User: The target is RpiR, an HTH-type transcriptional regulator from Clostridia, possibly just one domain of it: MTIFDTIEKNRKFLNKNENYLLKYILENIEKVSNMRIQDLSKETFTSTATIVRFCNKLSYSGYSEFKANLRNSIDRENNHKKISDNMFLFDDIAKTKDLINDSLIDEVISIIHDAEKIDFYGEGSSKDVCIDISRKFHLVEKNCRYFNDSSIMYSTASDLDSKTLIIAISMSGETSQVIKAVNIAKTRGCRIICVTSVGYNTLANLSDKCLFIFSSEYEINNIKFKSRVTANAIMEYVFFRYLDKYL
The starting nanobody is: QVQLVETGGGLVQAGGSLRLSCAASGSTFSDYNMGWFRQAPGKEREFVATINHNGTITYYADSVKGRFTISRDNGKNMVYLQMHSLKPEDTAIYYCAAATQLGLPLENLYDYWGQGTQVTVSS

Modelled complex:
């Protein structure tokens, strides 16, 4: 049940002052989602105690829970709006560009150059990124591979040494098969580079270097889609910079 | 190689404000992403805020969102943490850190660390 469903269910039980407060909130949803209770009190001429009772009447424990649910509904609405705008891919690319700099890329391509072997870890759509980049590095005779079978990925990781570089690709940074393989590879002394979305995640915490990206998720008719365009873009940029420096 | 020195710590009453500064020395400051971490007595160091190398991307811990602002001045090799509406739970040693990748909340991604500056918020 969304916050709006809860509001509509309980709207008829609100008194005149509570309806005024509700009207202000509904007309200023984004602003209120970032407001302290004291600021909302001033803007609506409503005591903080009355605001808390209003939230309780809507079945929330207080203003903090109400505000968190309001913020969640905004995040869902903004994601749907971005999908219909179809420009979110270019926004993600522009933001991802701001995450990289020459020093970072120089470090990454040096690690790639020095590695005797490169193992790419990725599942689902991220496996497709692994396939594409491995083909590119094969063109310049780097010894690299990707995996179709997670069991083979795990058993292979168990026999690695520090001369193998792991490049792990996971948008969430929480893909269990990738994390398991990375943990195994770390016990073998492998260096880990990840490609993952900005934010706290397990894969980034396990990695020696991270190529952070922005990757928006959207849902159309219960079909969830998370673009890999920025993962492809950063890996291709790394490849071009590698060619420029070493070939 | 970067050396980092924090200043601006001190004692402040709850609800007050402080501005922390981090001076960086060494080459290529403008290539580094910068972060602030803090450590309360007996607790693990925790992430506060980060800013990318050109200042276009910032990220904050949920506990400080809306109260703290990270900024940088690449011309002066400085990073700042403007703190408002301070609470007793903000009491900690605050550390400045630098990385070539955007380290976000992950300490393992930061290569250089300052000595820290004490912030004490009295109730």
């Amino acid at each position: 049940m969304t916050i709006f469903d809860t509001i509509e269910k309980n709207r008829k039980f609100l008194n005149k002052n509570e309806n005024y407060l509700l009207k202000y909130i509904l007309e200023n949803i984004e602003k209120v989602s970032n407001m302290r209770i004291q600021d909302l009190s001033k803007e609506t001429f409503t005591s903080t105690a009355t605001i808390v009772r209003f939230c309780n009447k809507l079945s929330y424990s207080g203003y903090s829970e109400f505000k968190a649910n309001l913020r969640n509904s905004i995040d869902r609405e903004n994601n749907h709006k971005k999908i219909s705008d179809n420009m979110f891919l270019f926004d993600d690319i522009a933001k991802t560009k701001d995450l990289i700099n020459d020093s970072l890329i120089d470090e990454v391509i040096s690690i790639i150059h020095d590695a005797e072997k490169i193992d790419f870890y990725g599942e689902g759509s991220s496996k497709d990124v692994c396939i594409d980049i491995s083909r590119k590095f094969h063109l310049v005779e780097k010894n690299c591979r990707y995996f179709n079978d997670s069991s083979i990925m795990y058993s292979t990781a168990s026999d690695l040494d520090s001369k193998t570089l792991i490049i792990a690709i996971s948008m969430s940074g929480e893909t269990s098969q990738v994390i398991k393989a990375v943990n195994i590879a770390k016990t073998r002394g492998c260096r880990i580079i990840c490609v993952t979305s900005v934010g706290y995640n397990t894969l980034a915490n396990l990695s020696d270097k991270c190529l952070f990206i922005f990757s928006s998720e959207y849902e159309i008719n219960n079909i969830k889609f998370k673009s890999r365009v920025t993962a492809n873009a950063i890996m291709e940029y790394v490849f071009f910079r590698y060619l420029d420096k070493y070939l | 190689q970067v050396q980092l020195v924090e200043t601006g710590g001190g004692l402040v009453q709850a609800g007050g404000s402080l501005r922390l500064s981090c001076a960086a020395s060494g080459s290529t400051f403008s290539d580094y992403n910068m972060g602030w971490f803090r450590q309360a007595p007996g607790k693990e160091r925790e992430f506060v805020a980060t800013i990318n190398h050109n200042g276009t991307i910032t990220y904050y811990a949920d506990s400080v969102k809306g109260r703290f602002t990270i900024s940088r001045d690449n011309g002066k090799n400085m990073v700042y943490l403007q703190m408002h509406s301070l609470k007793p739970e903000d009491t900690a040693i605050y550390y400045c850190a630098a990385a070539t990748q955007l380290g976000l909340p992950l300490e393992n991604l930061y290569d250089y660390w300052g000595q820290g500056t004490q912030v004490t918020v009295s109730s």
Where is the site?

Expert: It spans the target's helices and loop from Lys95 to Ile111, and its strands, loops and helix from Ile193 to Phe214. Numbering is sequential along each chain, with no antibody scheme. All structures and binding changes here are computed, not measured. The starting nanobody, our first lead, has no reliable pose.

User: Is Q101W a favourable substitution?

Expert: No, it is predicted to be unfavourable. The binder's CDR3 gains a large aromatic ring, but neither version docks convincingly, so contacts cannot explain the loss.

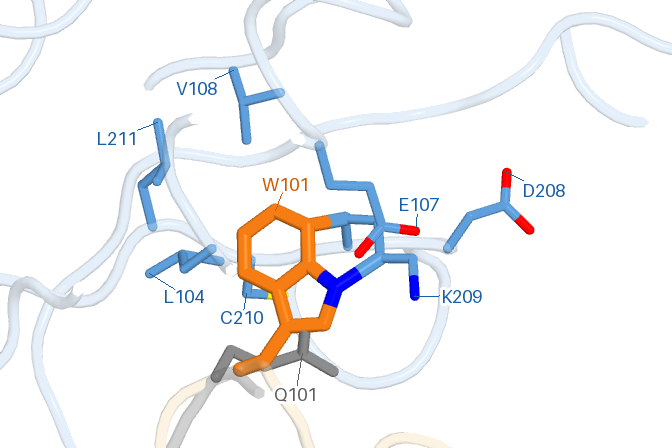
Q101W near target Leu104, Glu107 and Lys209, with the old side chain gray, the new one orange and target residues blue. Each close-up shows one of several predicted models, with close polar atoms joined by dashes; the text counts only contacts that most of the models share.

User: P105V: good idea or bad?

Expert: Bad; modelled binding drops. Losing proline may loosen CDR3, though without a settled pose that is conjecture.

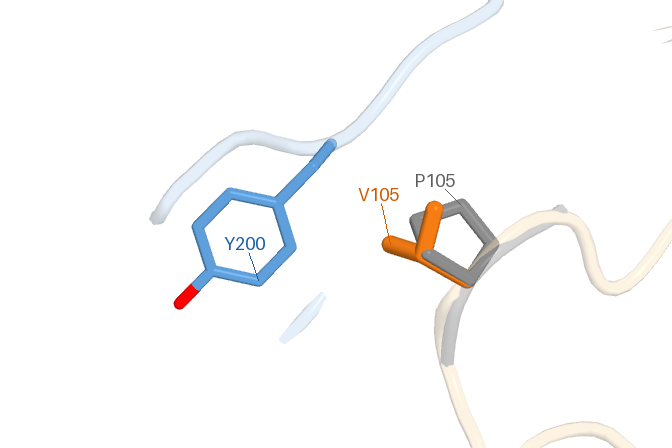
P105V beside target Tyr200, with the old binder overlaid on the new pose.

User: Is L104Y+N108F worth pursuing?

Expert: No, it is expected to bind worse. CDR3 gains two rings, but placement stays uncertain and neither can be singled out.

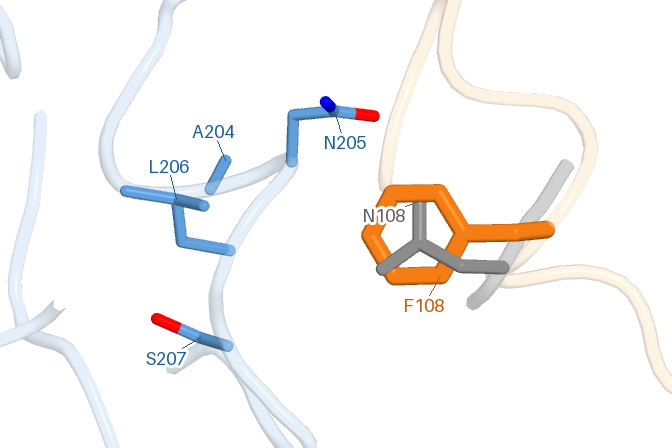
N108F near target Ala204, Asn205 and Ser207.

User: Does T100V+L106M help or hurt?

Expert: It hurts, by prediction. CDR3 loses a hydroxyl and gains a flexible methionine, with no dependable contacts to interpret.

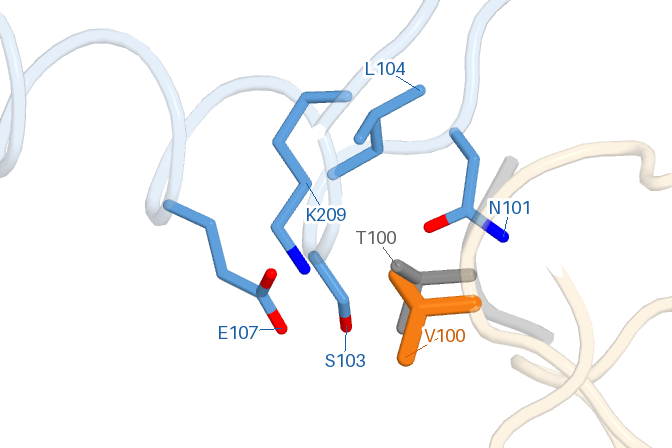
T100V near target Asn101, Ser103 and Glu107.

User: Is D31T+M34V favourable?

Expert: No, it is computed as unfavourable. CDR1 loses a negative charge and a long side chain, and the pose remains unresolved.

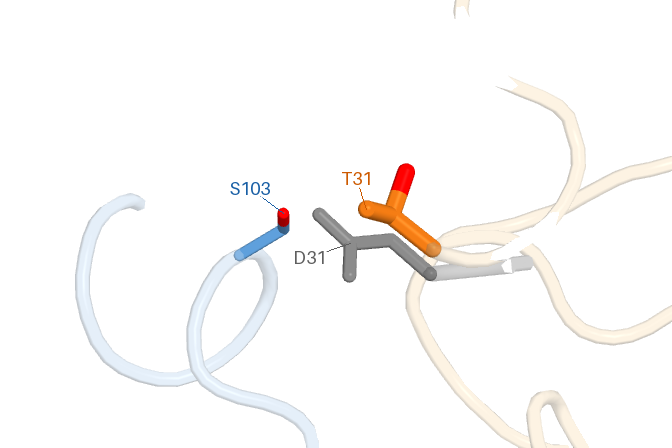
D31T beside target Ser103.

User: Is N33S a good idea?

Expert: Neither good nor bad; predicted binding holds about steady. This smaller polar CDR1 residue leaves docking uncertain, so we keep the starting sequence.

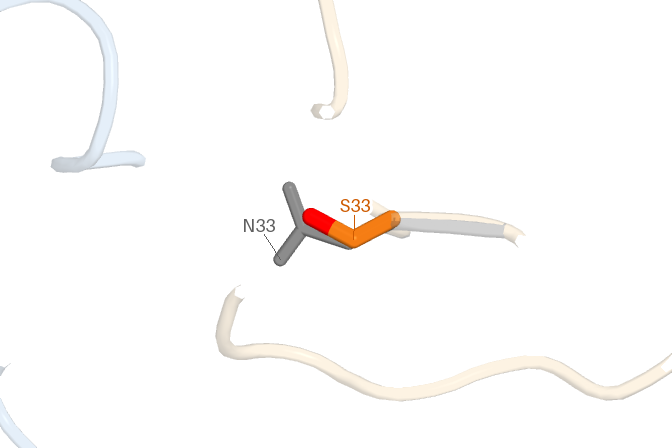
N33S, with the old binder overlaid on the new pose and no target residue near enough to draw.

User: Is L104Y alone worth pursuing?

Expert: Yes, it is predicted to bind better and becomes the current lead. A credible pose emerges, with binder Tyr104 against target Gly199. Glycine lacks a side chain, which probably lets the ring lie close. This also points to N108F as the liability in the earlier pair.

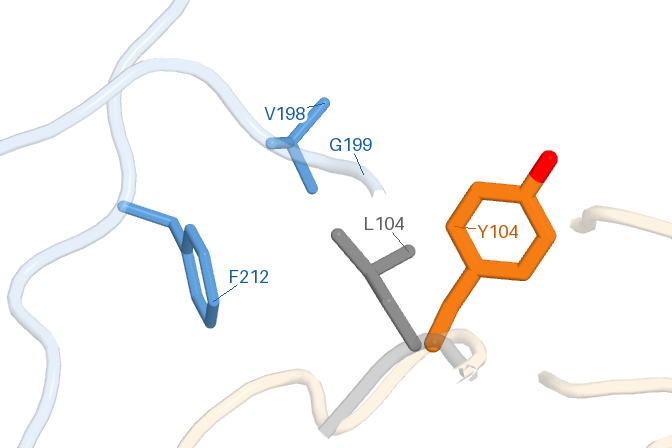
L104Y with target Val198, Gly199 and Phe212.

User: Does D31S+T100I help or hurt?

Expert: It hurts badly in the model. In the current lead, binder Asp31 hydrogen-bonds to target Ser103, binder Thr100 to target Glu107, and both use their backbones to bond to target Asn101. With the pair substituted, the pose is no longer reliable. Disrupting this polar network is the likely cause.

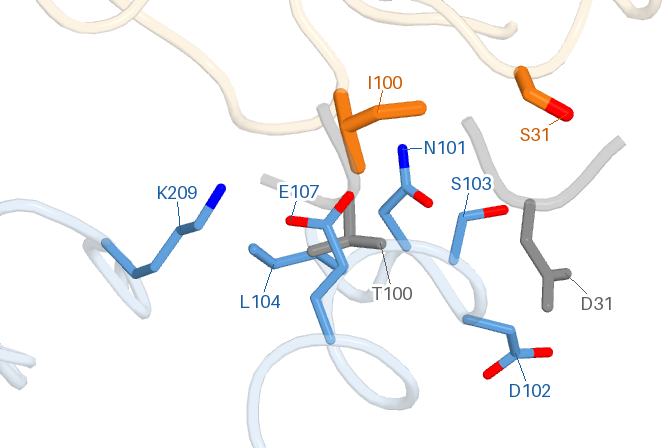
D31S+T100I near target Asn101, Ser103 and Glu107.

User: Is N108H favourable?

Expert: Yes, strongly so by prediction, and it becomes the current lead. Binder Asn108 only grazes the target, whereas histidine rests on target Asn205 and hydrogen-bonds to the Ser207 backbone. Binder Tyr104 also gains target Val198, while binder Pro105 leaves target Gly199. Histidine seems to combine ring packing with a bond phenylalanine's side chain cannot make.

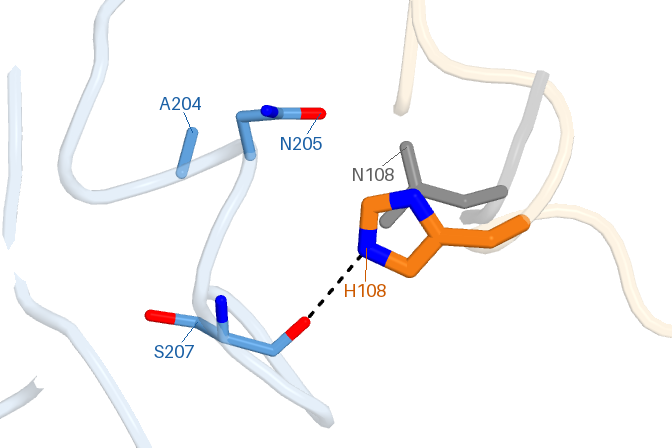
N108H with target Ala204, Asn205 and Ser207.

User: Q101W+L102F: good idea or bad?

Expert: Good; computed affinity rises, and both carry forward. Binder Gln101 hardly reaches the target, but tryptophan nestles among target Leu104, Val108, Ile193 and Lys209 through Leu211, and hydrogen-bonds to Glu107. Binder Thr100 gives up its contacts with target Leu104 and Glu107, while binder Pro105 regains target Gly199. Binder Phe102 keeps leucine's contact with target Leu99.

Filling a largely hydrophobic pocket plausibly helps, though the substitutions are not separated here. Q101W alone set back the starting design, so its value apparently depends on its neighbours.

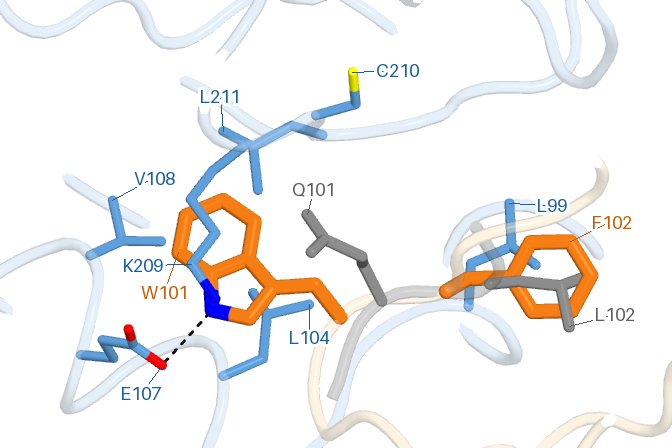
Q101W+L102F among target Leu99, Leu104, Glu107, Val108 and Leu211.

User: Is L109F worth pursuing?

Expert: No, it is expected to bind worse. In CDR3, binder Leu109 sits on target Cys210 and Phe212; phenylalanine keeps both and adds Ala204, Asp208 and Lys209. The ring may crowd this spot, so touching more need not mean fitting better.

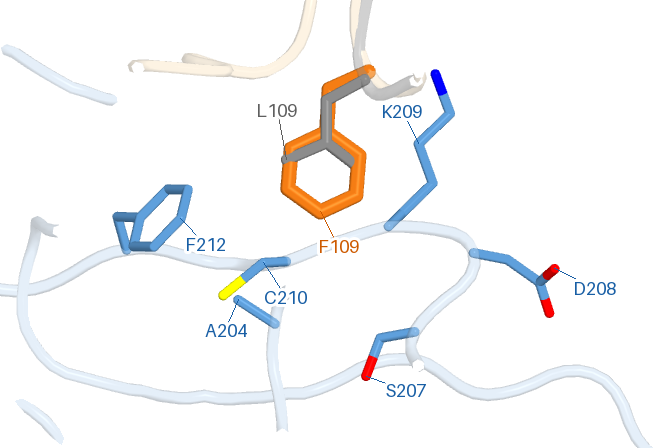
L109F with target Asp208, Lys209, Cys210 and Phe212.

User: Does N54Q+G103W help or hurt?

Expert: It hurts severely, by prediction. In CDR2, binder Asn54 hydrogen-bonds to target Asp98, while CDR3's Gly103 just brushes target Phe212. The variant has no trustworthy pose. Tryptophan may not fit where glycine does, but glutamine could contribute too.

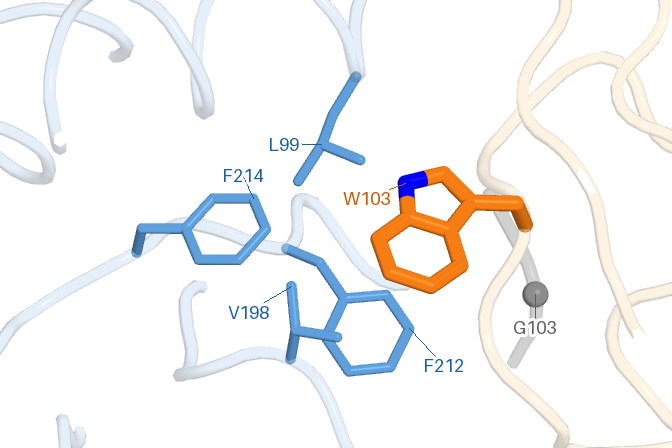
G103W near target Leu99, Phe212 and Phe214, with the variant overlaid on the earlier pose.

User: Is P105N favourable?

Expert: It is modelled as roughly neutral, so proline stays. Binder Pro105 lies against target Gly199 and Tyr200, whereas asparagine only skims Tyr200. Binder Ile57 also loses target Asp98, but binder Tyr104 picks up target Phe212, perhaps compensating.

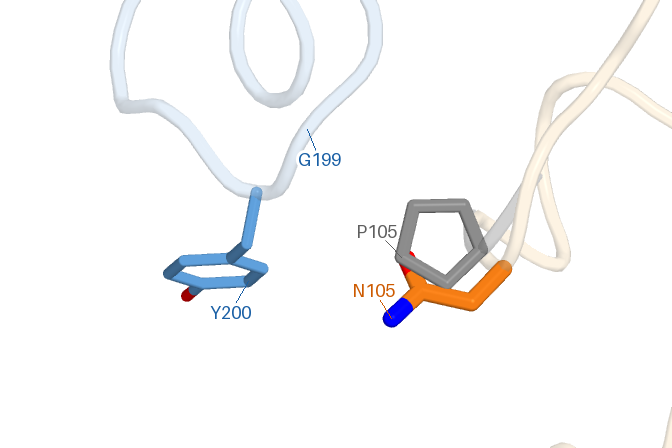
P105N beside target Gly199 and Tyr200.

User: Y104F+L109I: good idea or bad?

Expert: Bad; predicted binding drops sharply. Binder Phe104 retains tyrosine's contacts with target Val198 and Gly199, but binder Ile109 trades target Cys210 and Phe212 for Lys209. New contacts from binder Thr100 and Leu106 do not rescue it. Isoleucine's branching may fit poorly, though the missing hydroxyl could also matter.

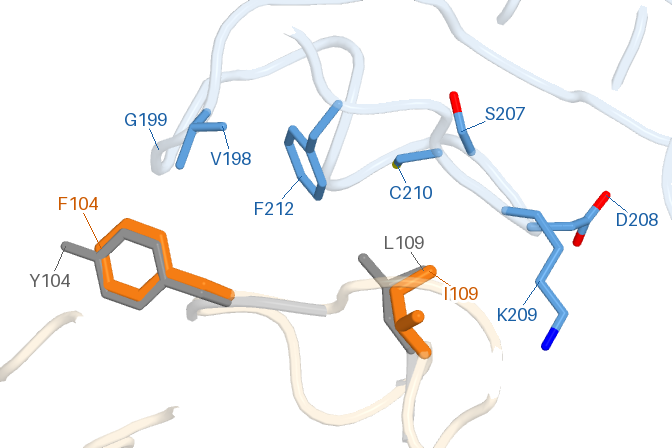
Y104F+L109I with target Val198, Gly199, Lys209, Cys210 and Phe212.

User: Is W101Y+L106R worth pursuing?

Expert: No, it is computed to bind far worse, and docking becomes uncertain. In the current lead, binder Trp101 fills its pocket and binder Leu106 leans on target Tyr200 and Ala204. A smaller ring in the pocket, a charge on that nonpolar patch, or both could be responsible.

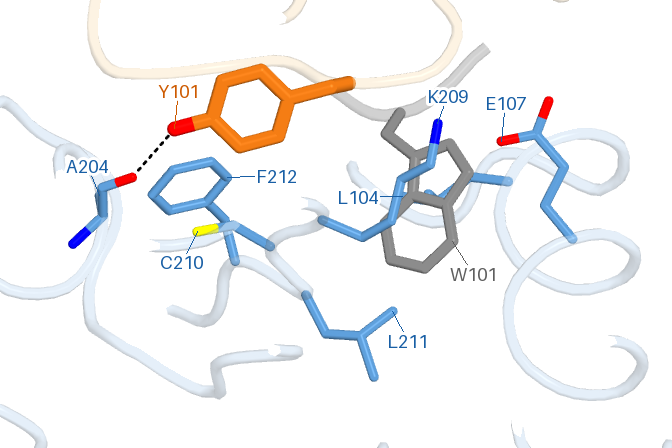
W101Y near target Leu104, Glu107 and Leu211.

User: Does Y59H help or hurt?

Expert: It is predicted to hurt. This CDR2 position touches target Val198 either way, and binder Ile57 even gains target Lys95, so contacts do not explain it. A smaller, more polar ring may cover valine less well.

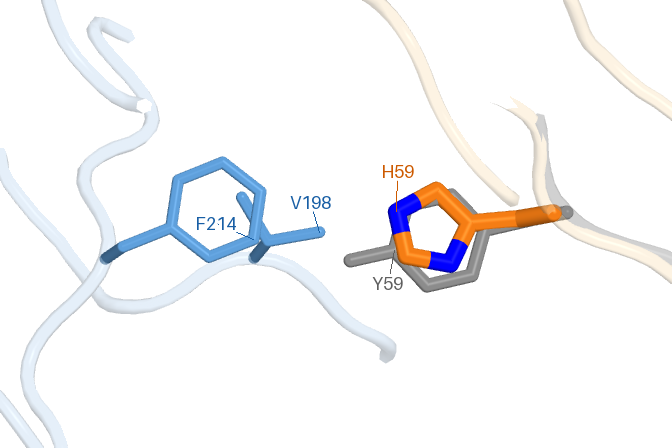
Y59H with target Val198 and Phe214.

User: Is N54I+A99S favourable?

Expert: Yes, it is predicted to be favourable, and both are kept. Binder Ile54 presses against target Asp98, replacing asparagine's hydrogen bond. Binder position 99, in CDR3, has no lasting target contact before or after. Meanwhile binder Asp31 bonds to the target's Ser103 backbone, binder His53 meets target Leu99, and binder Ile57 shifts from target Asp98 to Lys95. The loops may seat better, but neither substitution can be credited alone.

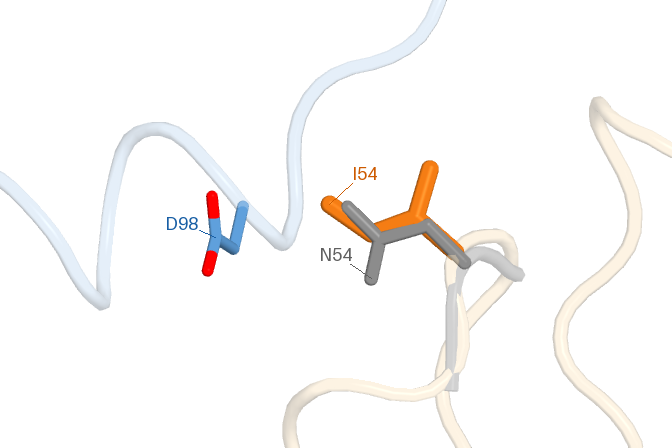
N54I beside target Asp98.

User: Which design is best overall?

Expert: The one carrying N54I+A99S+Q101W+L102F+L104Y+N108H, with a confident interface and far better predicted binding than the start: QVQLVETGGGLVQAGGSLRLSCAASGSTFSDYNMGWFRQAPGKEREFVATINHIGTITYYADSVKGRFTISRDNGKNMVYLQMHSLKPEDTAIYYCAASTWFGYPLEHLYDYWGQGTQVTVSS

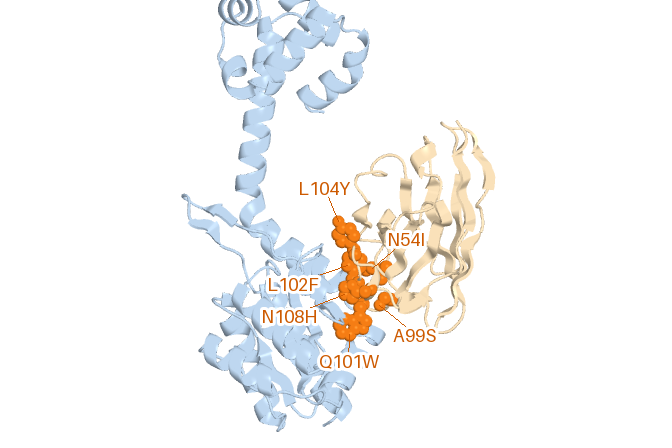
The final complex, with the target pale blue, the binder pale orange and side chains differing from the start as orange spheres.

User: What does this target want from a binder?

Expert: The predictions favour a largely hydrophobic CDR3 with well-placed polar groups. Binder Tyr104 covers target Val198 and Gly199, and binder His108 bonds to the target's Ser207 backbone. With those present, binder Trp101 fills the pocket beside target Glu107, and binder Phe102 meets target Leu99 and Phe212. Leucine suits binder positions 106 and 109, against target Tyr200 and Phe212 respectively, and tyrosine suits binder position 59.

Around that core, the predictions favour keeping binder Asp31 and Thr100 bonded to target Asn101, binder Asn52, His53 and Thr56 bonded to target Asp98, and binder Asp111 in a salt bridge with target Lys209. Binder position 54 accepts a nonpolar side chain.

They disfavour phenylalanine at binder positions 108 and 109, and histidine at 59. Bulk at 103, charge at 106, a smaller ring at 101 and isoleucine at 100 or 109 also look risky, though each appears only in a pair.